The target is a permuted papain-like amidase of the YaeF/YiiX (C92) family from Paenibacillaceae, possibly a single domain of the enzyme.

Target sequence: MAKYPGTAIEMKAGDVLYSKKSLSTYFVGHVAIVGKSLNVYHAYPYGPGRTEGIDTYVASFANGDTISILRRGDGGTEAGVWAKNHINDIEKYYFNMDLDNVKLNYCSKFVWQAYIYAYNIDISDRNLTLKSRATHIYPDQIRDSSKLSLQGSIKVKK

Starting minibinder sequence: QSLSDLIEELLQEFIRLLKELLRKLKKGELTEEDLADAFDTFMRKIDKTYEKVSEEDKDAFQKAIEFINEAFIGILFVFAYLFIELKRLKQ

Predicted structure:
């Protein structure tokens, strides 16, 4: 059973990985989602849809950074599958306000879309749907979601 | 409220945030957190301003925002570069 680096926490499909606001997280913070194959999927500023293993993902952060591991109690496999199937639909990293636009995306909107498309749940806790008026989804709203439980954190060591 | 009035509101907030960042840079007090907080504030102002946009102006507002937001992000990276470079020169 695969575990997050430096932890006793088993990796599960649908896990959401959160990193705080910083220059390296494009000011807004960062979120990514774990798929069924235990790859990490995220919209990324410098190569818009990115798929990578957990060790490569963790290595992209600075020494001393923490990555929070968030999990839906009822499971997240279908959100992880959605993310795998749509990661290559992202054409540009862009703070587009249309919640149903996959082509123009950013980290928190992509993860939010995975959960709204898979389960029809709004992990930003704002009662949003794909048809809500244009807005942004923020990484800290996902971090604070009532629909995800903190499992622990990865401490980045280099 | 007209589209131009709403865009002007947003540009006024843009300018206000940049003036505050510049003030902190001049005093040697600018931090990475300040840059992130400024962007967060600007993004939330965009969301709040959008609530006032009429349905007929929605597409035009979104197009204008795309350019304005890209410009703001670019300026934040300039501040980040200056912050880093000024610290290096003081060594």
């Amino acid at each position: 059973m695969a575990k997050y680096p430096g932890t006793a926490i088993e990796m599960k499909a649908g896990d959401v990985l959160y990193s705080k606001k910083s220059l390296s997280t494009y000011f807004v913070g960062h979120v990514a989602i774990v798929g069924k194959s235990l790859n990490v999927y995220h919209a990324y500023p410098y190569g818009p849809g990115r798929t990578e293993g957990i060790d490569t993902y963790v290595a992209s952060f600075a020494n001393g950074d923490t990555i929070s591991i968030l999990r839906r109690g009822d499971g997240g496999t279908e959100a992880g599958v959605w993310a795998k199937n749509h990661i290559n639909d992202i054409e540009k990293y862009y703070f587009n306000m249309d919640l149903d636009n996959v082509k123009l995306n950013y980290c928190s909107k992509f993860v939010w879309q995975a959960y709204i498309y898979a389960y029809n749940i709004d992990i930003s806790d704002r009662n949003l749907t794909l048809k809500s008026r244009a807005t942004h989804i923020y990484p800290d709203q996902i971090r604070d979601s009532s629909k995800l439980s903190l499992q622990g954190s990865i401490k980045v060591k280099k | 409220q007209s589209l131009s009035d709403l865009i002007e509101e947003l540009l006024q907030e843009f300018i206000r945030l940049l003036k505050e960042l510049l003030r902190k840079l001049k005093k040697g007090e600018l931090t990475e957190e300040d840059l992130a907080d400024a962007f967060d504030t600007f993004m939330r102002k965009i969301d709040k301003t959008y609530e006032k946009v009429s349905e007929e102006d929605k597409d035009a507002f979104q197009k204008a925002i795309e350019f304005i937001n890209e410009a703001f992000i670019g300026i934040l990276f300039v501040f980040a570069y200056l912050f880093i470079e000024l610290k290096r020169l003081k060594q």

All structures and outcomes described here are computational predictions that have not been tested experimentally.

## Step 1: R44W

The starting design is the first reference, the design that a replacement must beat. R44, in the binder's second helix, lies against target Y138 and forms a salt bridge with target D140.

R44W is predicted to weaken binding greatly. The variant cannot be placed reliably on the target, so its contacts are unknown. Tryptophan cannot supply the positive charge that pairs with D140, which may contribute to the loss.

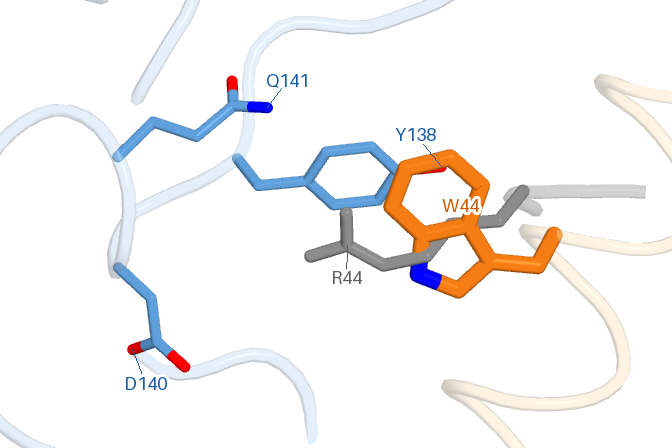
R44W near target Y138, D140 and Q141, with the old side chain in gray, the new one in orange and target residues in blue. Dashes in these pictures mark polar contacts in a single prediction; only those that persist from model to model count as bonds in the text.

## Step 2: A36W

Binder A36, also in the second helix, rests against target loop residues K21 and F27.

Replacing it with tryptophan gives a large predicted loss. The modelled binding position is again uncertain. A bulky indole ring may not fit where alanine's methyl group sits.

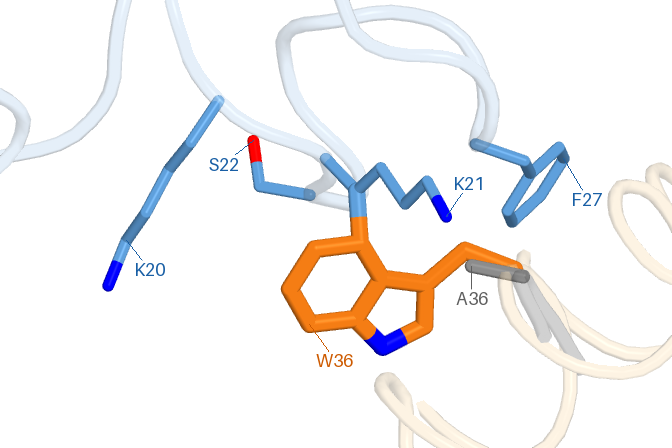
A36W with target K21, S22 and F27.

## Step 3: Q62R

Q62, in the binder's third helix, hydrogen-bonds to target D98.

Q62R underperforms in silico, even though the arginine forms a salt bridge with D98. The contacts do not explain this, but they show that pairing opposite charges does not guarantee a gain.

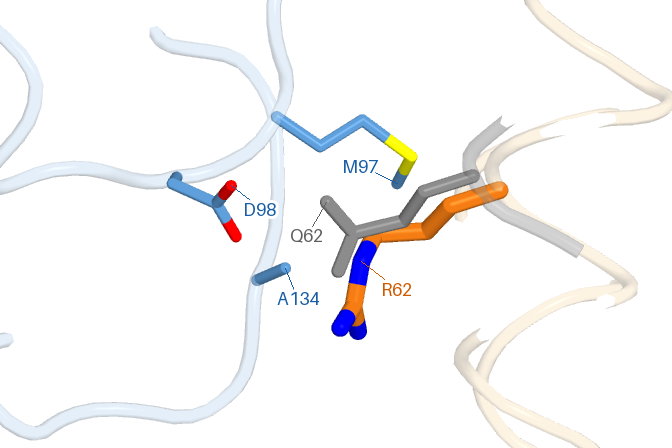
Q62R with target M97, D98 and A134.

## Step 4: E66I

One turn further along, binder E66 lies against target Y94 and shares a backbone hydrogen bond with it.

E66I is predicted to diminish binding sharply, and no dependable arrangement of the complex emerges. A branched, nonpolar side chain may be ill suited to a site bordered by polar groups.

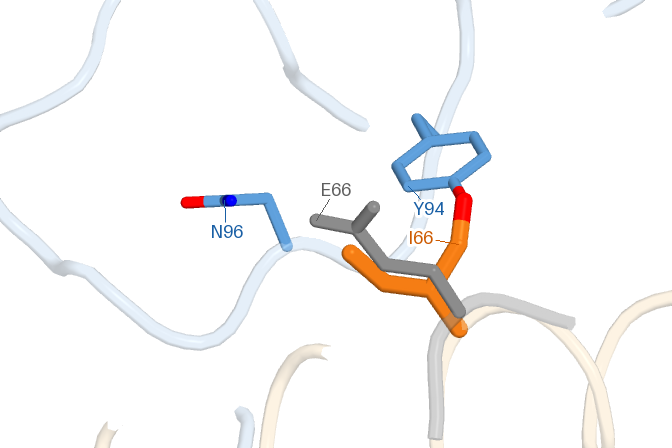
E66I with target Y94 and N96.

## Step 5: A36I

This replacement puts isoleucine in place of binder A36, which touches target K21 and F27.

A36I is predicted to strengthen binding and becomes the reference. I36 meets target K21 and S22. Nearby, K21 switches its salt bridge from binder D37 to D40, and D40 no longer sits close to the like charge of target D140. Binder L35 shifts from target F27 to L23, and binder Q62 gains a hydrogen bond to the backbone of target M97. Isoleucine probably fills space that alanine leaves empty, without tryptophan's bulk.

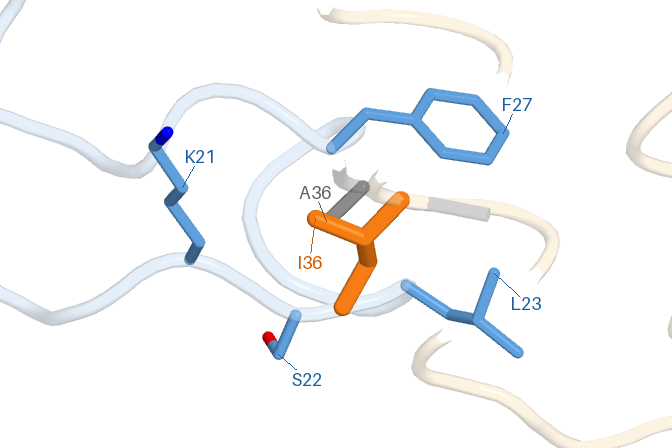
A36I with target K21, S22, L23 and F27.

## Step 6: E66A

In the new reference, binder E66 keeps its contacts with target Y94 and also forms a salt bridge with target K92.

With E66A, predicted binding is reduced. Alanine retains the Y94 contacts, but both position 66 and binder E70 lose their salt bridges to K92, and binder I65 loses a backbone hydrogen bond to Y94. The long, polar glutamate seems to help hold this part of the helix in place.

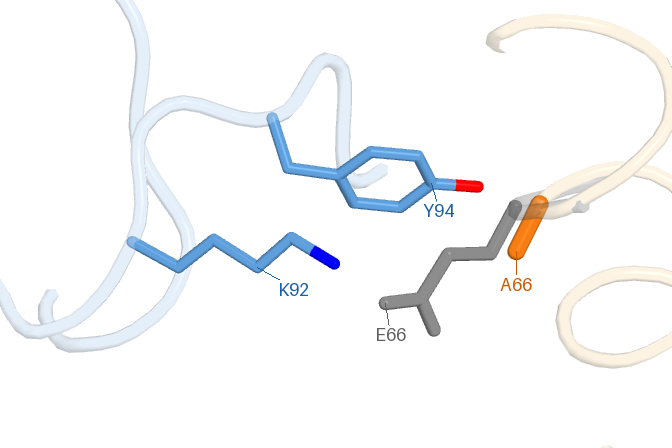
E66A with target K92 and Y94.

## Step 7: I73F and F77M

Both positions lie in the binder's third helix, facing aromatic residues in the target's loops. I73 touches target Y26 and F95, while F77 touches target Y26 and F27.

Together, the replacements are predicted to boost binding, and both enter the reference. F73 keeps isoleucine's partners and also reaches target F27, P45 and Y93, while M77 maintains contact with Y26 and F27. Elsewhere, binder L35 regains target F27, and binder K58 and D59 engage target R133, although some backbone hydrogen bonds to target Y94 and M97 disappear. A ring at 73 plausibly fills the aromatic patch better, with flexible methionine making room, but neither replacement can be credited separately.

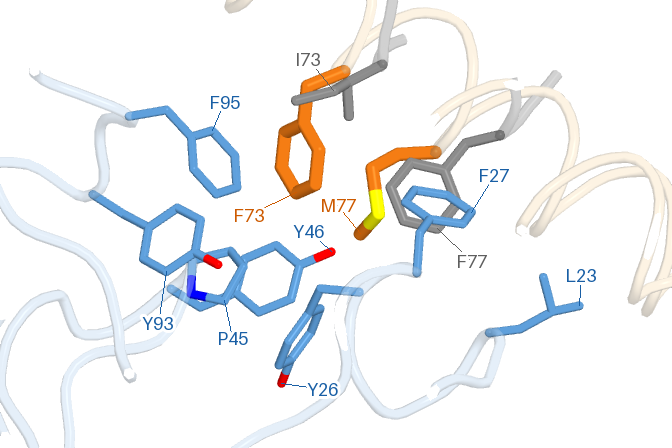
I73F and F77M with target Y26, F27, P45, Y93 and F95.

## Step 8: E66D

Binder E66 now lies along target Y94, N96 and M97, hydrogen-bonding to N96 and the backbone of M97. It is also near the like charge of target D98.

The outcome of E66D is a predicted loss. Aspartate hydrogen-bonds to N96 and makes a backbone hydrogen bond with Y94, but no longer reaches M97. Since the charge is unchanged, the shorter side chain is the likely cause.

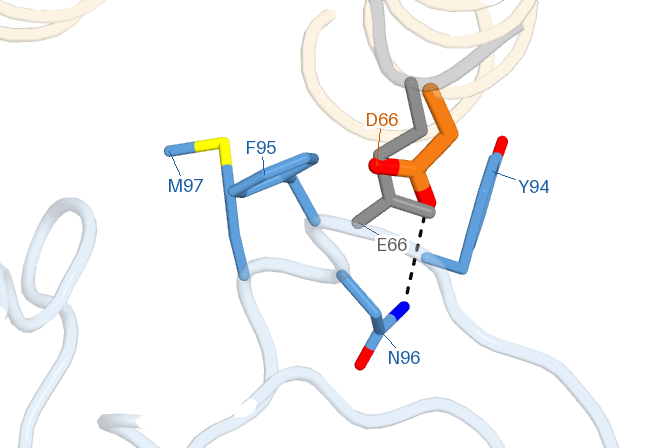
E66D with target Y94, N96 and M97.

## Step 9: L35I and E66N

L35, in the binder's second helix, touches target L23 and F27, while binder E66 spans target Y94, N96 and M97.

This pair underperforms the reference in silico. I35 keeps both of leucine's partners, whereas N66 contacts only Y94. Shortening residue 66 may again be responsible, though an effect of L35I cannot be excluded.

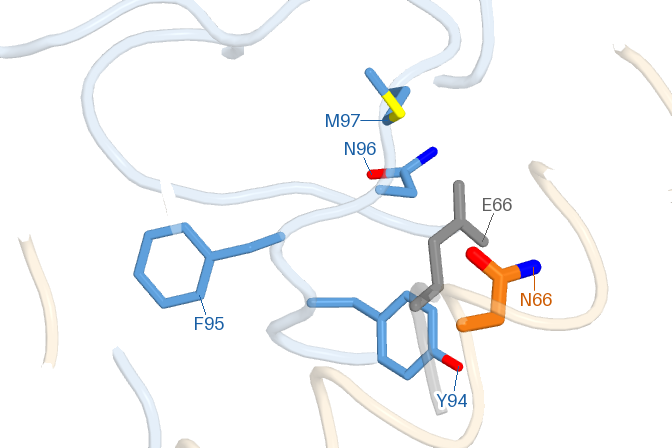
E66N with target Y94, N96 and M97.

## Step 10: I36M

Binder I36 sits against target K21 and S22.

Predicted binding is greatly reduced by I36M. Methionine keeps both partners and adds target F27, so the contacts alone do not account for the drop. Taken with the alanine and tryptophan results, this suggests that the site prefers a compact, branched shape of intermediate size.

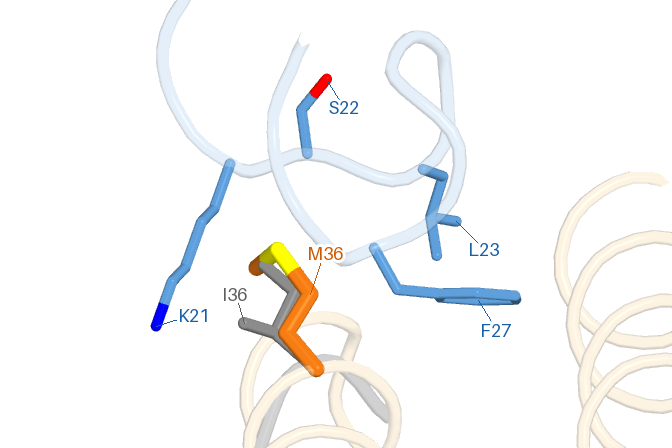
I36M with target K21, S22 and F27.

## Step 11: D40V

D40, one turn from I36 in the binder's second helix, forms a salt bridge with target K21.

D40V outperforms the reference in silico and is carried forward. Valine gives up the salt bridge but still lies against K21. Lysine has a long hydrocarbon stem, and covering it may be worth more here than a charge pair that must compete with water.

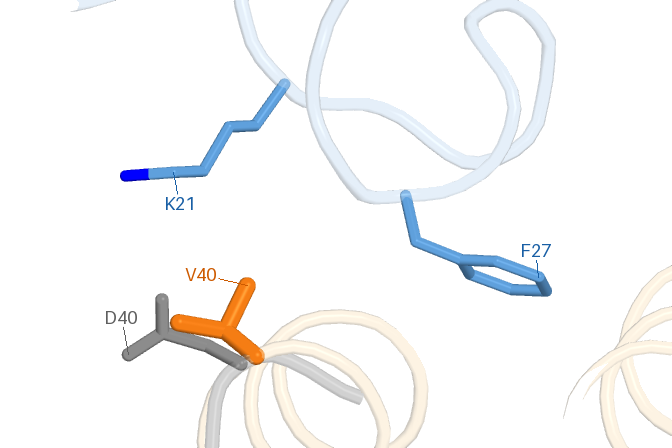
D40V with target K21 and F27.

## Step 12: E66D

E66D is now tried in the reference containing V40, where binder E66 still hydrogen-bonds to target N96 and the M97 backbone and touches target Y94.

Once more, it is predicted to weaken binding. D66 contacts only Y94, this time missing N96 as well as M97. The repeated result supports the idea that reach matters at this position.

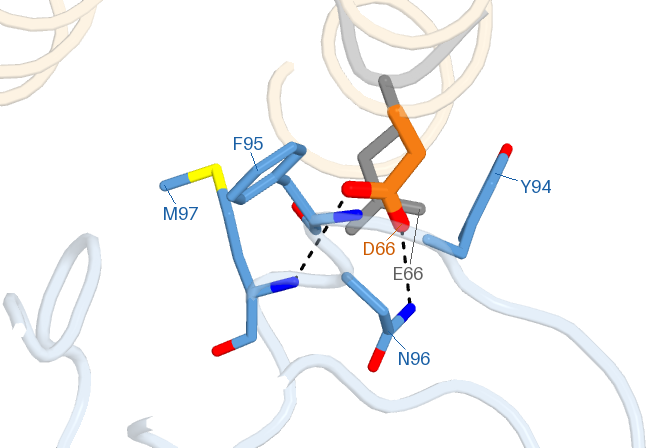
E66D with target Y94, N96 and M97.

## Step 13: M43L and E66D

M43, in the binder's second helix, nestles against target F95, H136 and Y138. Binder E66 runs along target Y94, N96 and M97.

The combination produces a large predicted loss. L43 keeps F95 and Y138 but loses H136, and D66 only rests against Y94. Binder V40 also leaves target K21, whose positive charge is now close to binder R44, while binder I46 picks up H136. Because E66D alone costs less in the same reference, M43L appears to add to the damage, perhaps because branched leucine cannot follow methionine's path between the rings.

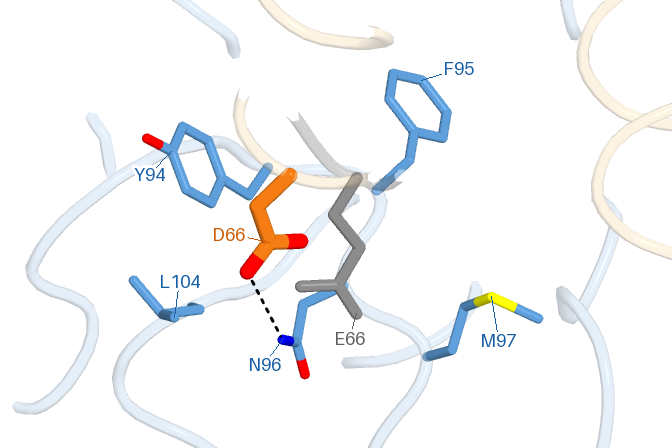
E66D with target Y94, N96 and M97.

## Step 14: I65Q

I65, in the binder's third helix, only grazes target M97.

With I65Q, predicted binding is essentially unchanged, so the reference keeps isoleucine. Glutamine makes fuller contact with M97, and binder Y50 gains target A134, but binder E66 loses its side-chain contact with M97. These small shifts may cancel out.

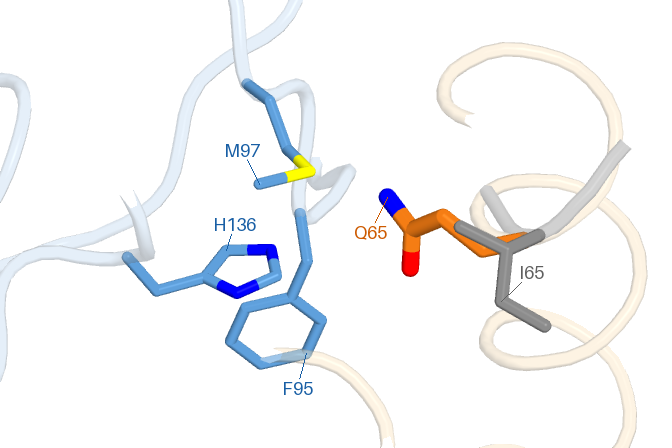
I65Q with target F95, M97 and H136.

## Step 15: I65Y

Here tyrosine replaces binder I65 and its marginal contact with target M97.

I65Y is predicted to diminish binding. Tyrosine touches M97 and hydrogen-bonds to target H136, but binder R44 ends up near the like charge of target K21. The large ring may nudge the binder out of its preferred position, offsetting the added contacts.

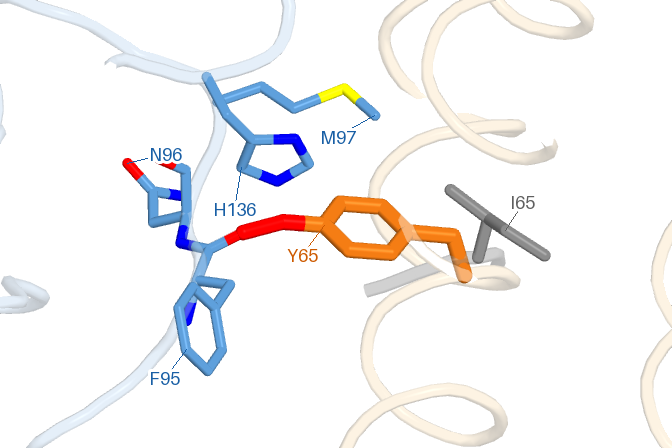
I65Y with target M97 and H136.

## What the predictions favor

The best design overall is the reference from step 11, carrying A36I, D40V, I73F and F77M. Its predicted binding is much stronger than that of the starting design, and its interface is modelled with confidence.

Final sequence: QSLSDLIEELLQEFIRLLKELLRKLKKGELTEEDLIDAFVTFMRKIDKTYEKVSEEDKDAFQKAIEFINEAFFGILMVFAYLFIELKRLKQ

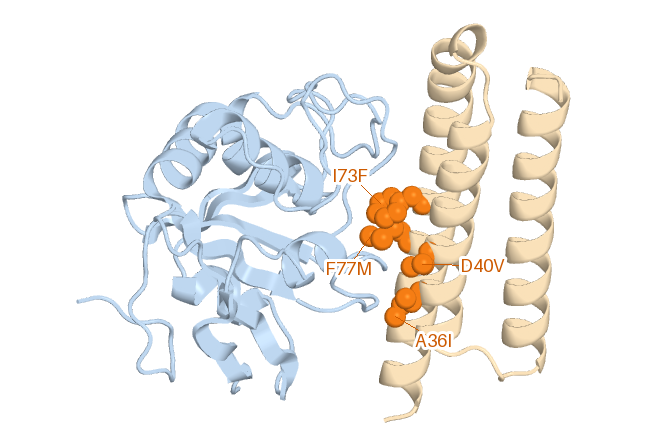
The final complex, with the target in pale blue, the binder in pale orange and side chains that differ from the start as orange spheres.

The predictions favor a hydrophobic binder face over the target's loops. Binder L35, F39, L76 and A80 cover the patch around target L23 and F27. F73 and M77, favored as a pair, meet target Y26 and F27, with F73 extending to P45, Y93 and F95. Methionine appears preferable to leucine at binder position 43, against target F95, H136 and Y138. Beside target K21, compact branched side chains do best: isoleucine at 36 and valine at 40.

Around this core, the predictions favor specific polar residues. Binder position 66 prefers glutamate, long enough to reach target N96 and M97, and position 62 prefers glutamine to arginine beside target D98. Arginine is worth keeping at 44. Binder D47 hydrogen-bonds to target T135, H136 and Y138, while binder D59 and E70 pair with target R133 and K92, although these binder positions are not varied here.

The replacements to avoid, according to the predictions, are tryptophan at 36 or 44, methionine at 36, tyrosine at 65, and shorter or nonpolar side chains at 66. On this target, shape and reach appear to matter more than simply adding contacts or salt bridges.